Researcher: The target is a glutaredoxin domain-containing protein from Selenomonas. Its site mixes tyrosines, aspartates and loop backbone, so a binder must cover aromatic rings while satisfying polar groups.

Target sequence: MKKLTMIVMQGCPYCAAAKRAVKELKAEQAVYAPLVVEELEDGSAAAQAYGKDYYYVPSIFIEGEKCFEAQPGQSDAVIKQAVARAFDRALRD

Starting 87-residue minibinder: GGGNMSPEEAEREFRRKLREYRRKARERLRLAKALGLLETEEDVERARRRAKNAFTQQYLPPDPFYEEAEREAEEAVEEILAEVLSQ

Computed backbone of the complex, before any changes:
């Protein structure tokens, strides 16, 4: 299984929704529980390594490839579905 | 209840968040310059959009402050970029 990297920021409701989705999905499905989600703060030096191709947070990367980038107006449900798709991708190899 | 924050309270909170944002945006853009991430026009445009989004993403549409947040963030980032790039 692959590590997920999620670029986030404090005070962003979309990021709060994604963090909540991570917790919920891991509780709902045992297969997701061992997945590693690394959080990097938007604008940090560490996020710059992943940051060429995102403009909105949260953005989710697996092995340098962007799997999801939030867009203005997305609902909590859309964000949770996107996190689930990223989890499924991280389990595939 | 019918409203947890008066219009005056909401405006004061918006202005407080905007002041905090401007401080953080300056730190962010100075760091980007120090890391060599403001070298090209593409770099600057990328940094501008990301810095602007850092504020506007605190306001979900159809939040009444959504459009104002976009305008204030855009103005702030342009001012800060001019400052940072003049150093």
């Amino acid at each position: 299984m692959k590590k997920l990297t999620m670029i986030v920021m404090q005070g962003c409701p979309y990021c709060a929704a994604a963090k909540r989705a991570v917790k919920e999905l891991k509780a709902e499905q045992a297969v997701y529980a061992p997945l590693v989600v690394e959080e990097l703060e938007d604008g940090s030096a560490a996020a710059q390594a992943y940051g060429k191709d995102y403009y909105y947070v949260p953005s989710i990367f697996i092995e340098g490839e962007k799997c999801f980038e939030a867009q203005p107006g997305q609902s909590d449900a859309v964000i949770k579905q996107a996190v689930a798709r990223a989890f499924d991708r991280a389990l595939r190899d | 209840g019918g409203g947890n924050m008066s219009p005056e309270e909401a405006e004061r909170e918006f202005r407080r968040k905007l002041r905090e944002y401007r401080r953080k945006a300056r730190e962010r853009l100075r760091l980007a310059k120090a890391l060599g991430l403001l070298e090209t026009e593409e770099d600057v445009e990328r940094a501008r959009r990301r810095a602007k989004n850092a504020f506007t993403q605190q306001y979900l549409p159809p939040d009444p402050f959504y459009e104002e947040a976009e305008r204030e963030a855009e103005e702030a980032v342009e001012e800060i970029l001019a400052e940072v790039l003049s150093q």

Modeller: Every structure and binding change here is computed rather than measured. Each variant carries swaps in the binder and is compared with the incumbent, the best design so far.

Researcher: Does the variant with L31F, L35A, A54V and L60E outperform the starting design?

Modeller: No, it is predicted to underperform badly. In helix 1, L31 grazed target G43 to A45, and L35 rested on target A45. Helix 2's A54 skimmed target M9 and D42, while loop residue L60 covered target Y14. Lost hydrophobic cover or crowding could be responsible, but no reliable complex emerges.

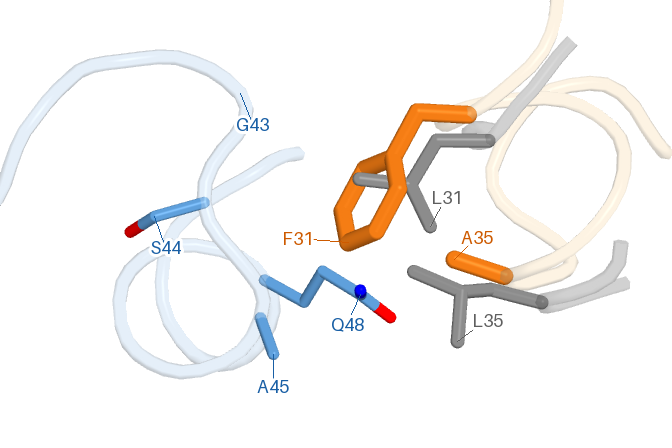
L31F and L35A near target G43, S44, A45 and Q48, with old side chains gray, new ones orange and target residues blue. In every panel, a dashed line is a polar contact in that particular model; a bond that most other predictions lack is treated as absent in the text.

Researcher: Do N53Q and P61E lose affinity?

Modeller: Yes, predicted affinity falls. N53, in helix 2, hydrogen-bonded to the backbone of target Y55 and lay against Y56; loop residue P61 brushed target Y14 and G73. Glutamine may overreach that backbone, though the new placement is uncertain.

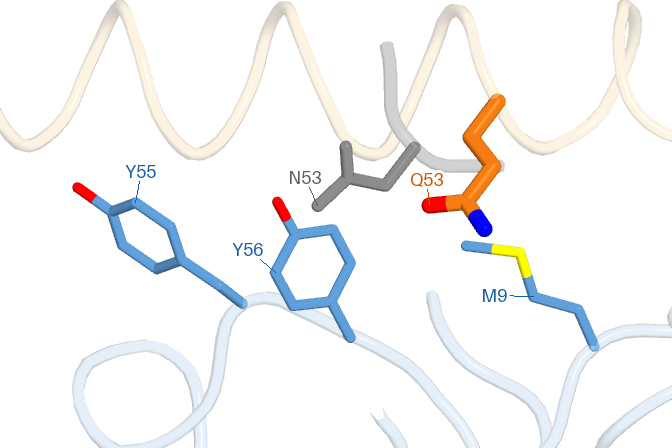
N53Q near target M9, Y55 and Y56.

Researcher: How does A54M alone affect the binder?

Modeller: It probably underperforms the incumbent. Alanine only just reached target M9 and D42, and methionine yields no dependable pose. I infer there is little room here.

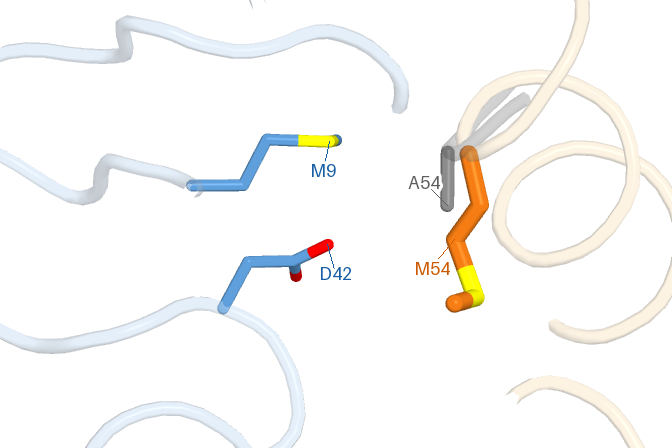
A54M near target M9 and D42.

Researcher: Is the variant with N53Q and L60F a poorer binder?

Modeller: Yes, poorer in the prediction. The backbone bond to target Y55 and leucine's fit against target Y14 are both at stake, and the docking is unresolved. N53Q has now featured in two setbacks, but never alone.

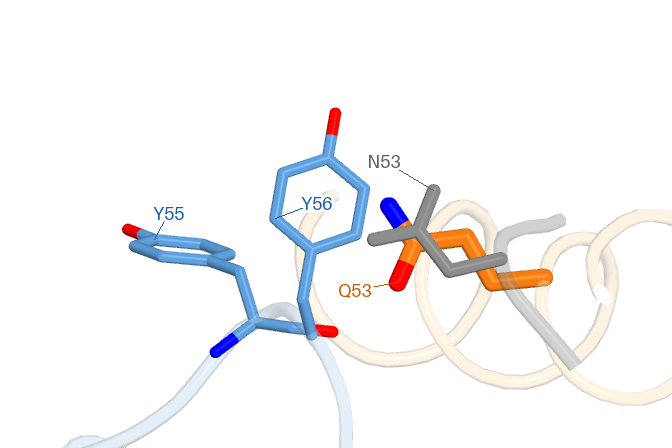
N53Q beside target Y55 and Y56.

Researcher: With L35W, R49S, R50S and L60F, would binding suffer?

Modeller: Yes, predicted binding suffers greatly. Both helix 2 arginines lay against target Y55, and R50 also met Y54 and hydrogen-bonded to G51's backbone. Serine is probably too short for these jobs, while both leucines give way to bulky rings. No trustworthy pose separates these effects.

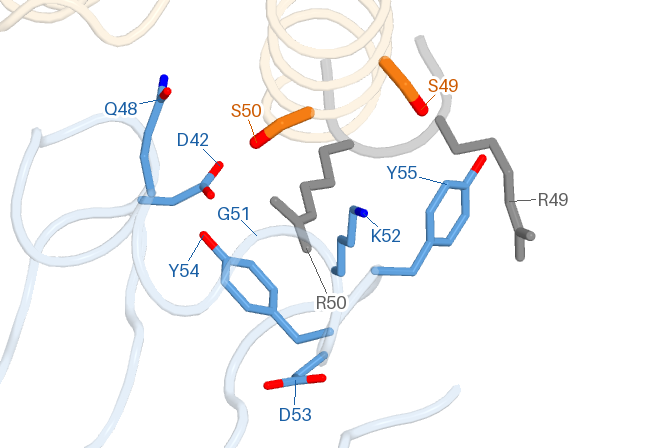
R50S and R49S near target D42, Q48 and G51 to Y55.

Researcher: Is complex formation favoured or disfavoured by R28V, R49H, R50M and Y66P?

Modeller: Strongly disfavoured in the model, with no convincing arrangement. Valine cannot keep the salt bridge from helix 1's R28 to target D42, and both arginines at target Y55 disappear. Y66 had no stable target contact, but proline could disrupt helix 3.

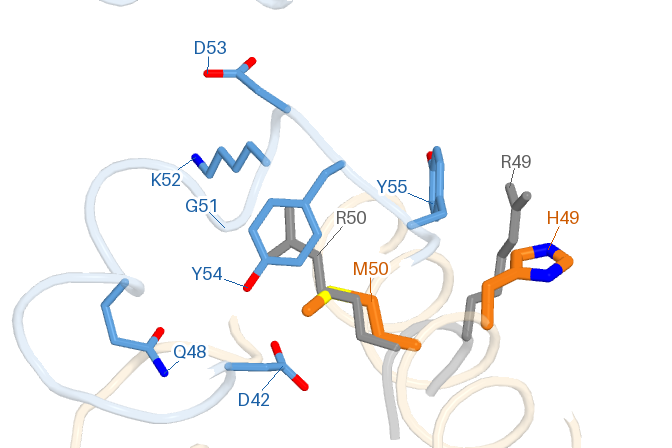
R50M and R49H near target D42, Q48 and G51 to Y55.

Researcher: Does R49K outperform the incumbent?

Modeller: Yes, it is predicted to, and becomes the incumbent. Arginine touched target Y55; lysine touches Y56 too. Its slimmer, still positive side chain may settle more easily against the rings in this setting.

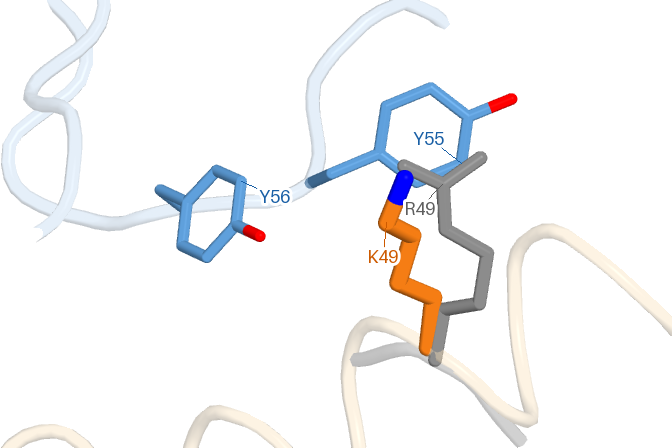
R49K beside target Y55 and Y56.

Researcher: Do R28A, K49R, N53A and L60Y lose affinity?

Modeller: Yes, the computed loss is large. The alanines remove the groups that bonded to target D42 and the Y55 backbone. The lysine swap is undone, and tyrosine replaces a leucine nestled against target P13 and Y14. The pose is too uncertain to assign blame.

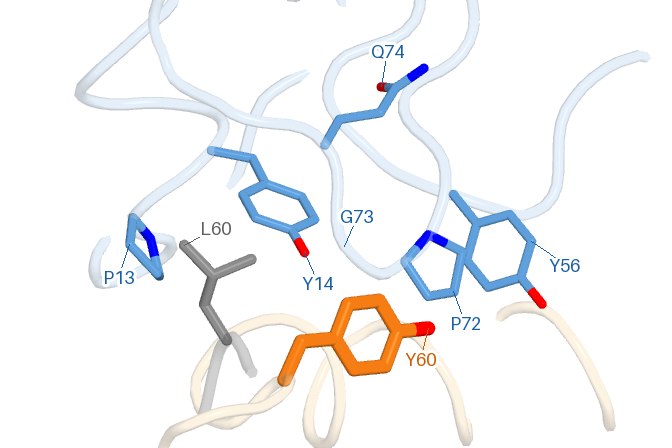
L60Y near target P13, Y14, Y56 and P72 to Q74.

Researcher: How do R15E, R28A, K49R and A54N compare?

Modeller: They probably underperform the incumbent. A28 keeps its contacts with target G43 and Q48 but loses the D42 salt bridge. R49 gives up target Y56, and R50 loses a backbone bond to target Y54. N54 stays against target M9 and hydrogen-bonds to D42, apparently insufficient compensation. Position 15, in helix 1, stays off the interface.

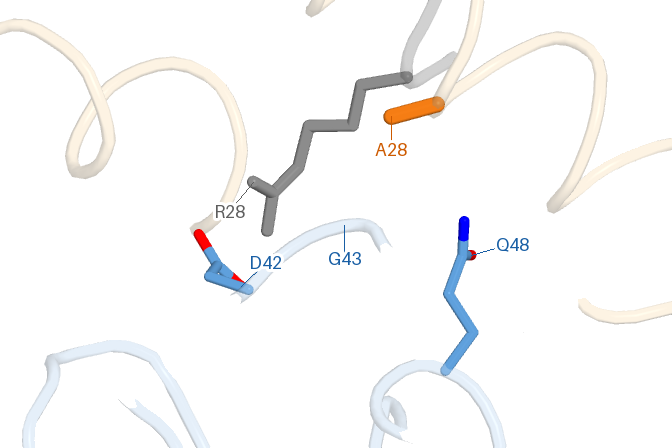
R28A near target D42, G43 and Q48.

Researcher: Is the variant with D43E, R46K, Q58M and F65Y a poorer binder?

Modeller: No, it is predicted to be better, and all four swaps carry forward. In helix 2, R46 contacted target K52 and Y55; K46 instead forms a salt bridge with target D53. That pairing may outweigh the backbone bonds lost from R46 to target K52 and from R50 to target G51 and Y54, though no swap is isolated. Position 58 remains marginal near target G11, while 43 and helix 3's 65 make no lasting contact.

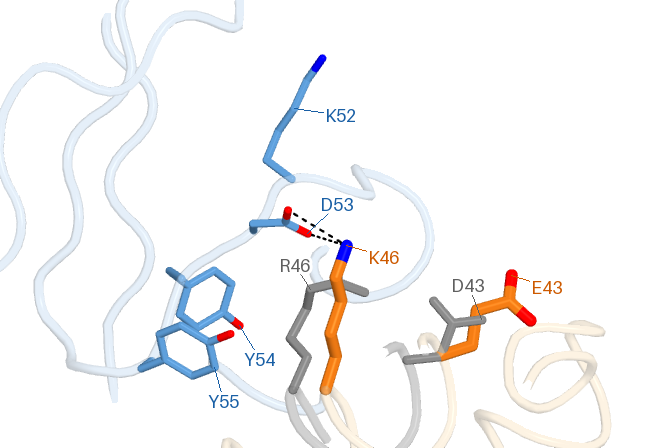
R46K and D43E near target K52, D53, Y54 and Y55.

Researcher: With L37P, would binding suffer?

Modeller: Yes, severely, by the prediction. This loop leucine leaned on target Q48, and proline leaves no credible complex. It shortens the side chain and restricts the backbone, either of which might matter.

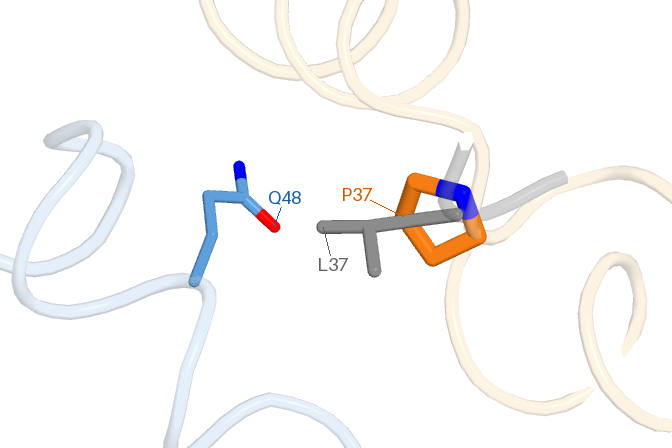
L37P beside target Q48.

Researcher: Do R28D, L31H, R50G and A54E favour complex formation?

Modeller: They are predicted to disfavour it strongly. R28 and R50 both formed salt bridges with target D42 in the incumbent. Removing them and placing acids at 28 and 54 plausibly turns attraction into repulsion. Histidine also replaces leucine against target A45. The resulting pose is unreliable.

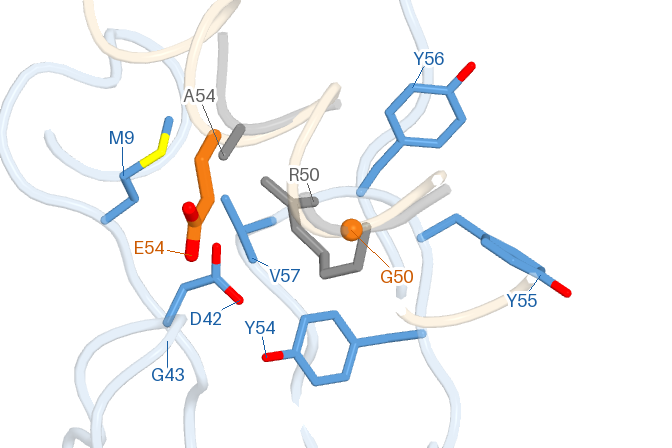
R50G and A54E, laid onto the earlier design's pose, near target M9, D42, G43 and Y54 to V57.

Researcher: Does K49E outperform the incumbent?

Modeller: No, it underperforms in the model. Both residues lie against target Y55, so contacts don't explain the drop. A negative charge may be less welcome by an aromatic face, with target D53 nearby.

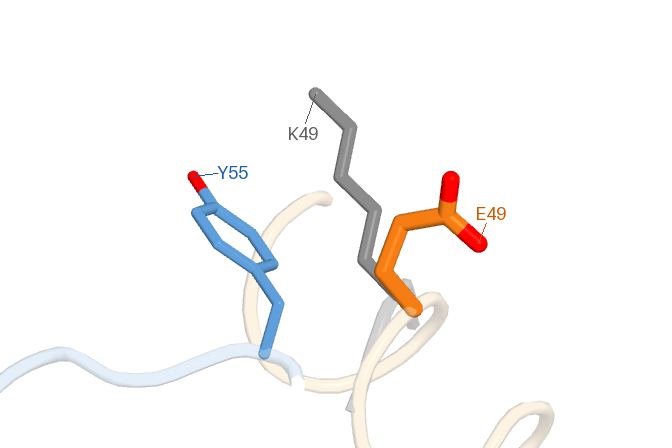
K49E beside target Y55.

Researcher: Do K49R and P62E lose affinity?

Modeller: No, predicted affinity rises greatly, making this the incumbent. Position 49 still meets target Y55, and loop position 62 has no steady contact either way. However, binder P61 now settles against target P72 and G73. Since lysine earlier beat arginine, I suspect that removing P62 lets the loop adjust, but P62E is never tried alone.

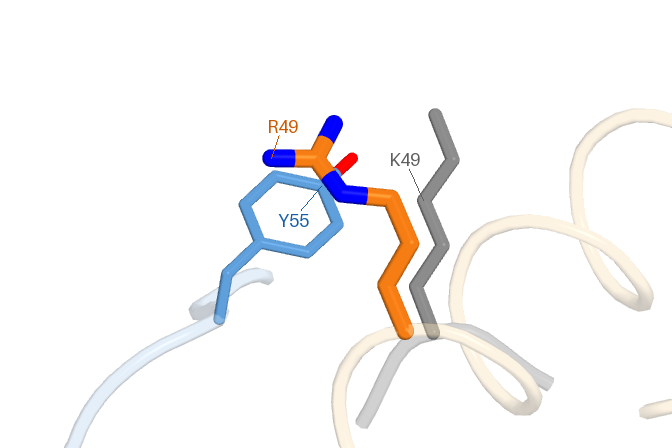
K49R beside target Y55.

Researcher: How do L31I, A32Y, L37T and A54N fare?

Modeller: They probably fall far short of the incumbent. Position 31 leaves target A45 and Q48, helix 1's position 32 loses its backbone bond to Q48, and T37 only grazes target K52 instead of covering Q48. R28's bond to Q48, K46's salt bridge and P61's contact with target P72 also go. New hydrogen bonds from N54 and R28 to target D42, and from K46 to target K52, apparently cannot compensate.

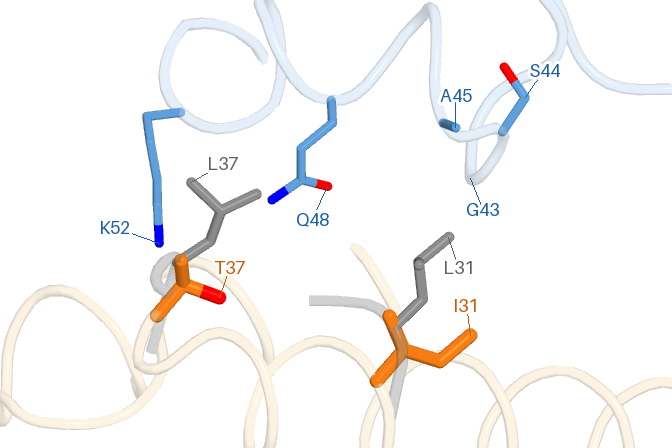
L31I and L37T near target G43, S44, A45, Q48 and K52.

Researcher: Is the variant with L31N, R49Y, R50K and M58V a poorer binder?

Modeller: Yes, far poorer as modelled. N31 loses target A45 and scarcely reaches Q48. K50 keeps target Y54 and Y55 but loses V57, the D42 salt bridge and the Y55 backbone bond, suggesting that charge alone cannot replace arginine's branched bonding group. Y49 stays on target Y55 and adds a hydrogen bond to Y56; position 58 remains peripheral.

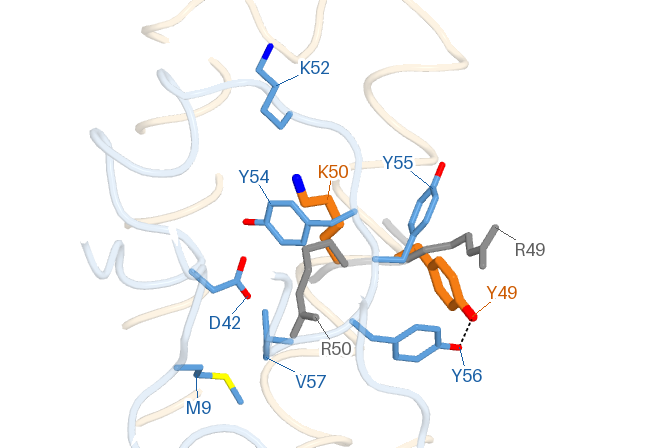
R50K and R49Y near target M9, D42, K52 and Y54 to V57.

Researcher: Which design is best overall?

Modeller: The one carrying D43E, R46K, Q58M, P62E and F65Y, with R49 restored. It is predicted to bind far better than the start, with a well-defined interface.

Its sequence: GGGNMSPEEAEREFRRKLREYRRKARERLRLAKALGLLETEEEVEKARRRAKNAFTQMYLPEDPYYEEAEREAEEAVEEILAEVLSQ

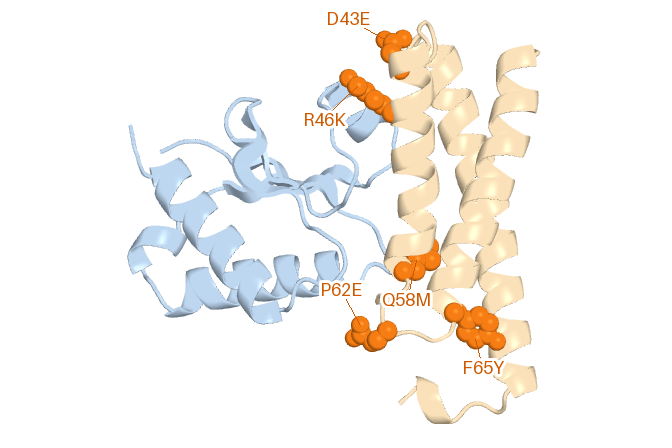
The whole final complex, target pale blue and binder pale orange, with side chains that differ from the start as orange spheres.

Researcher: What does this target want from a binder?

Modeller: The predictions favour positive partners for its aspartates: binder R28 and R50 at D42, and K46 at D53. At target Y55 they favour lysine or arginine in position 49. Binder N53 and Q57 supply amides for the backbone of target Y55 and V57. Binder L31 and L37 cover the target's A45 and Q48 patch, with A32's backbone bonding to Q48. Binder L60 covers target P13 and Y14, and P61 meets P72 and G73, perhaps helped by replacing P62.

Single swaps argue against methionine at 54, proline at 37 and glutamate at 49. Grouped swaps suggest, less firmly, keeping 54 small, preserving those leucines and avoiding acids near target D42.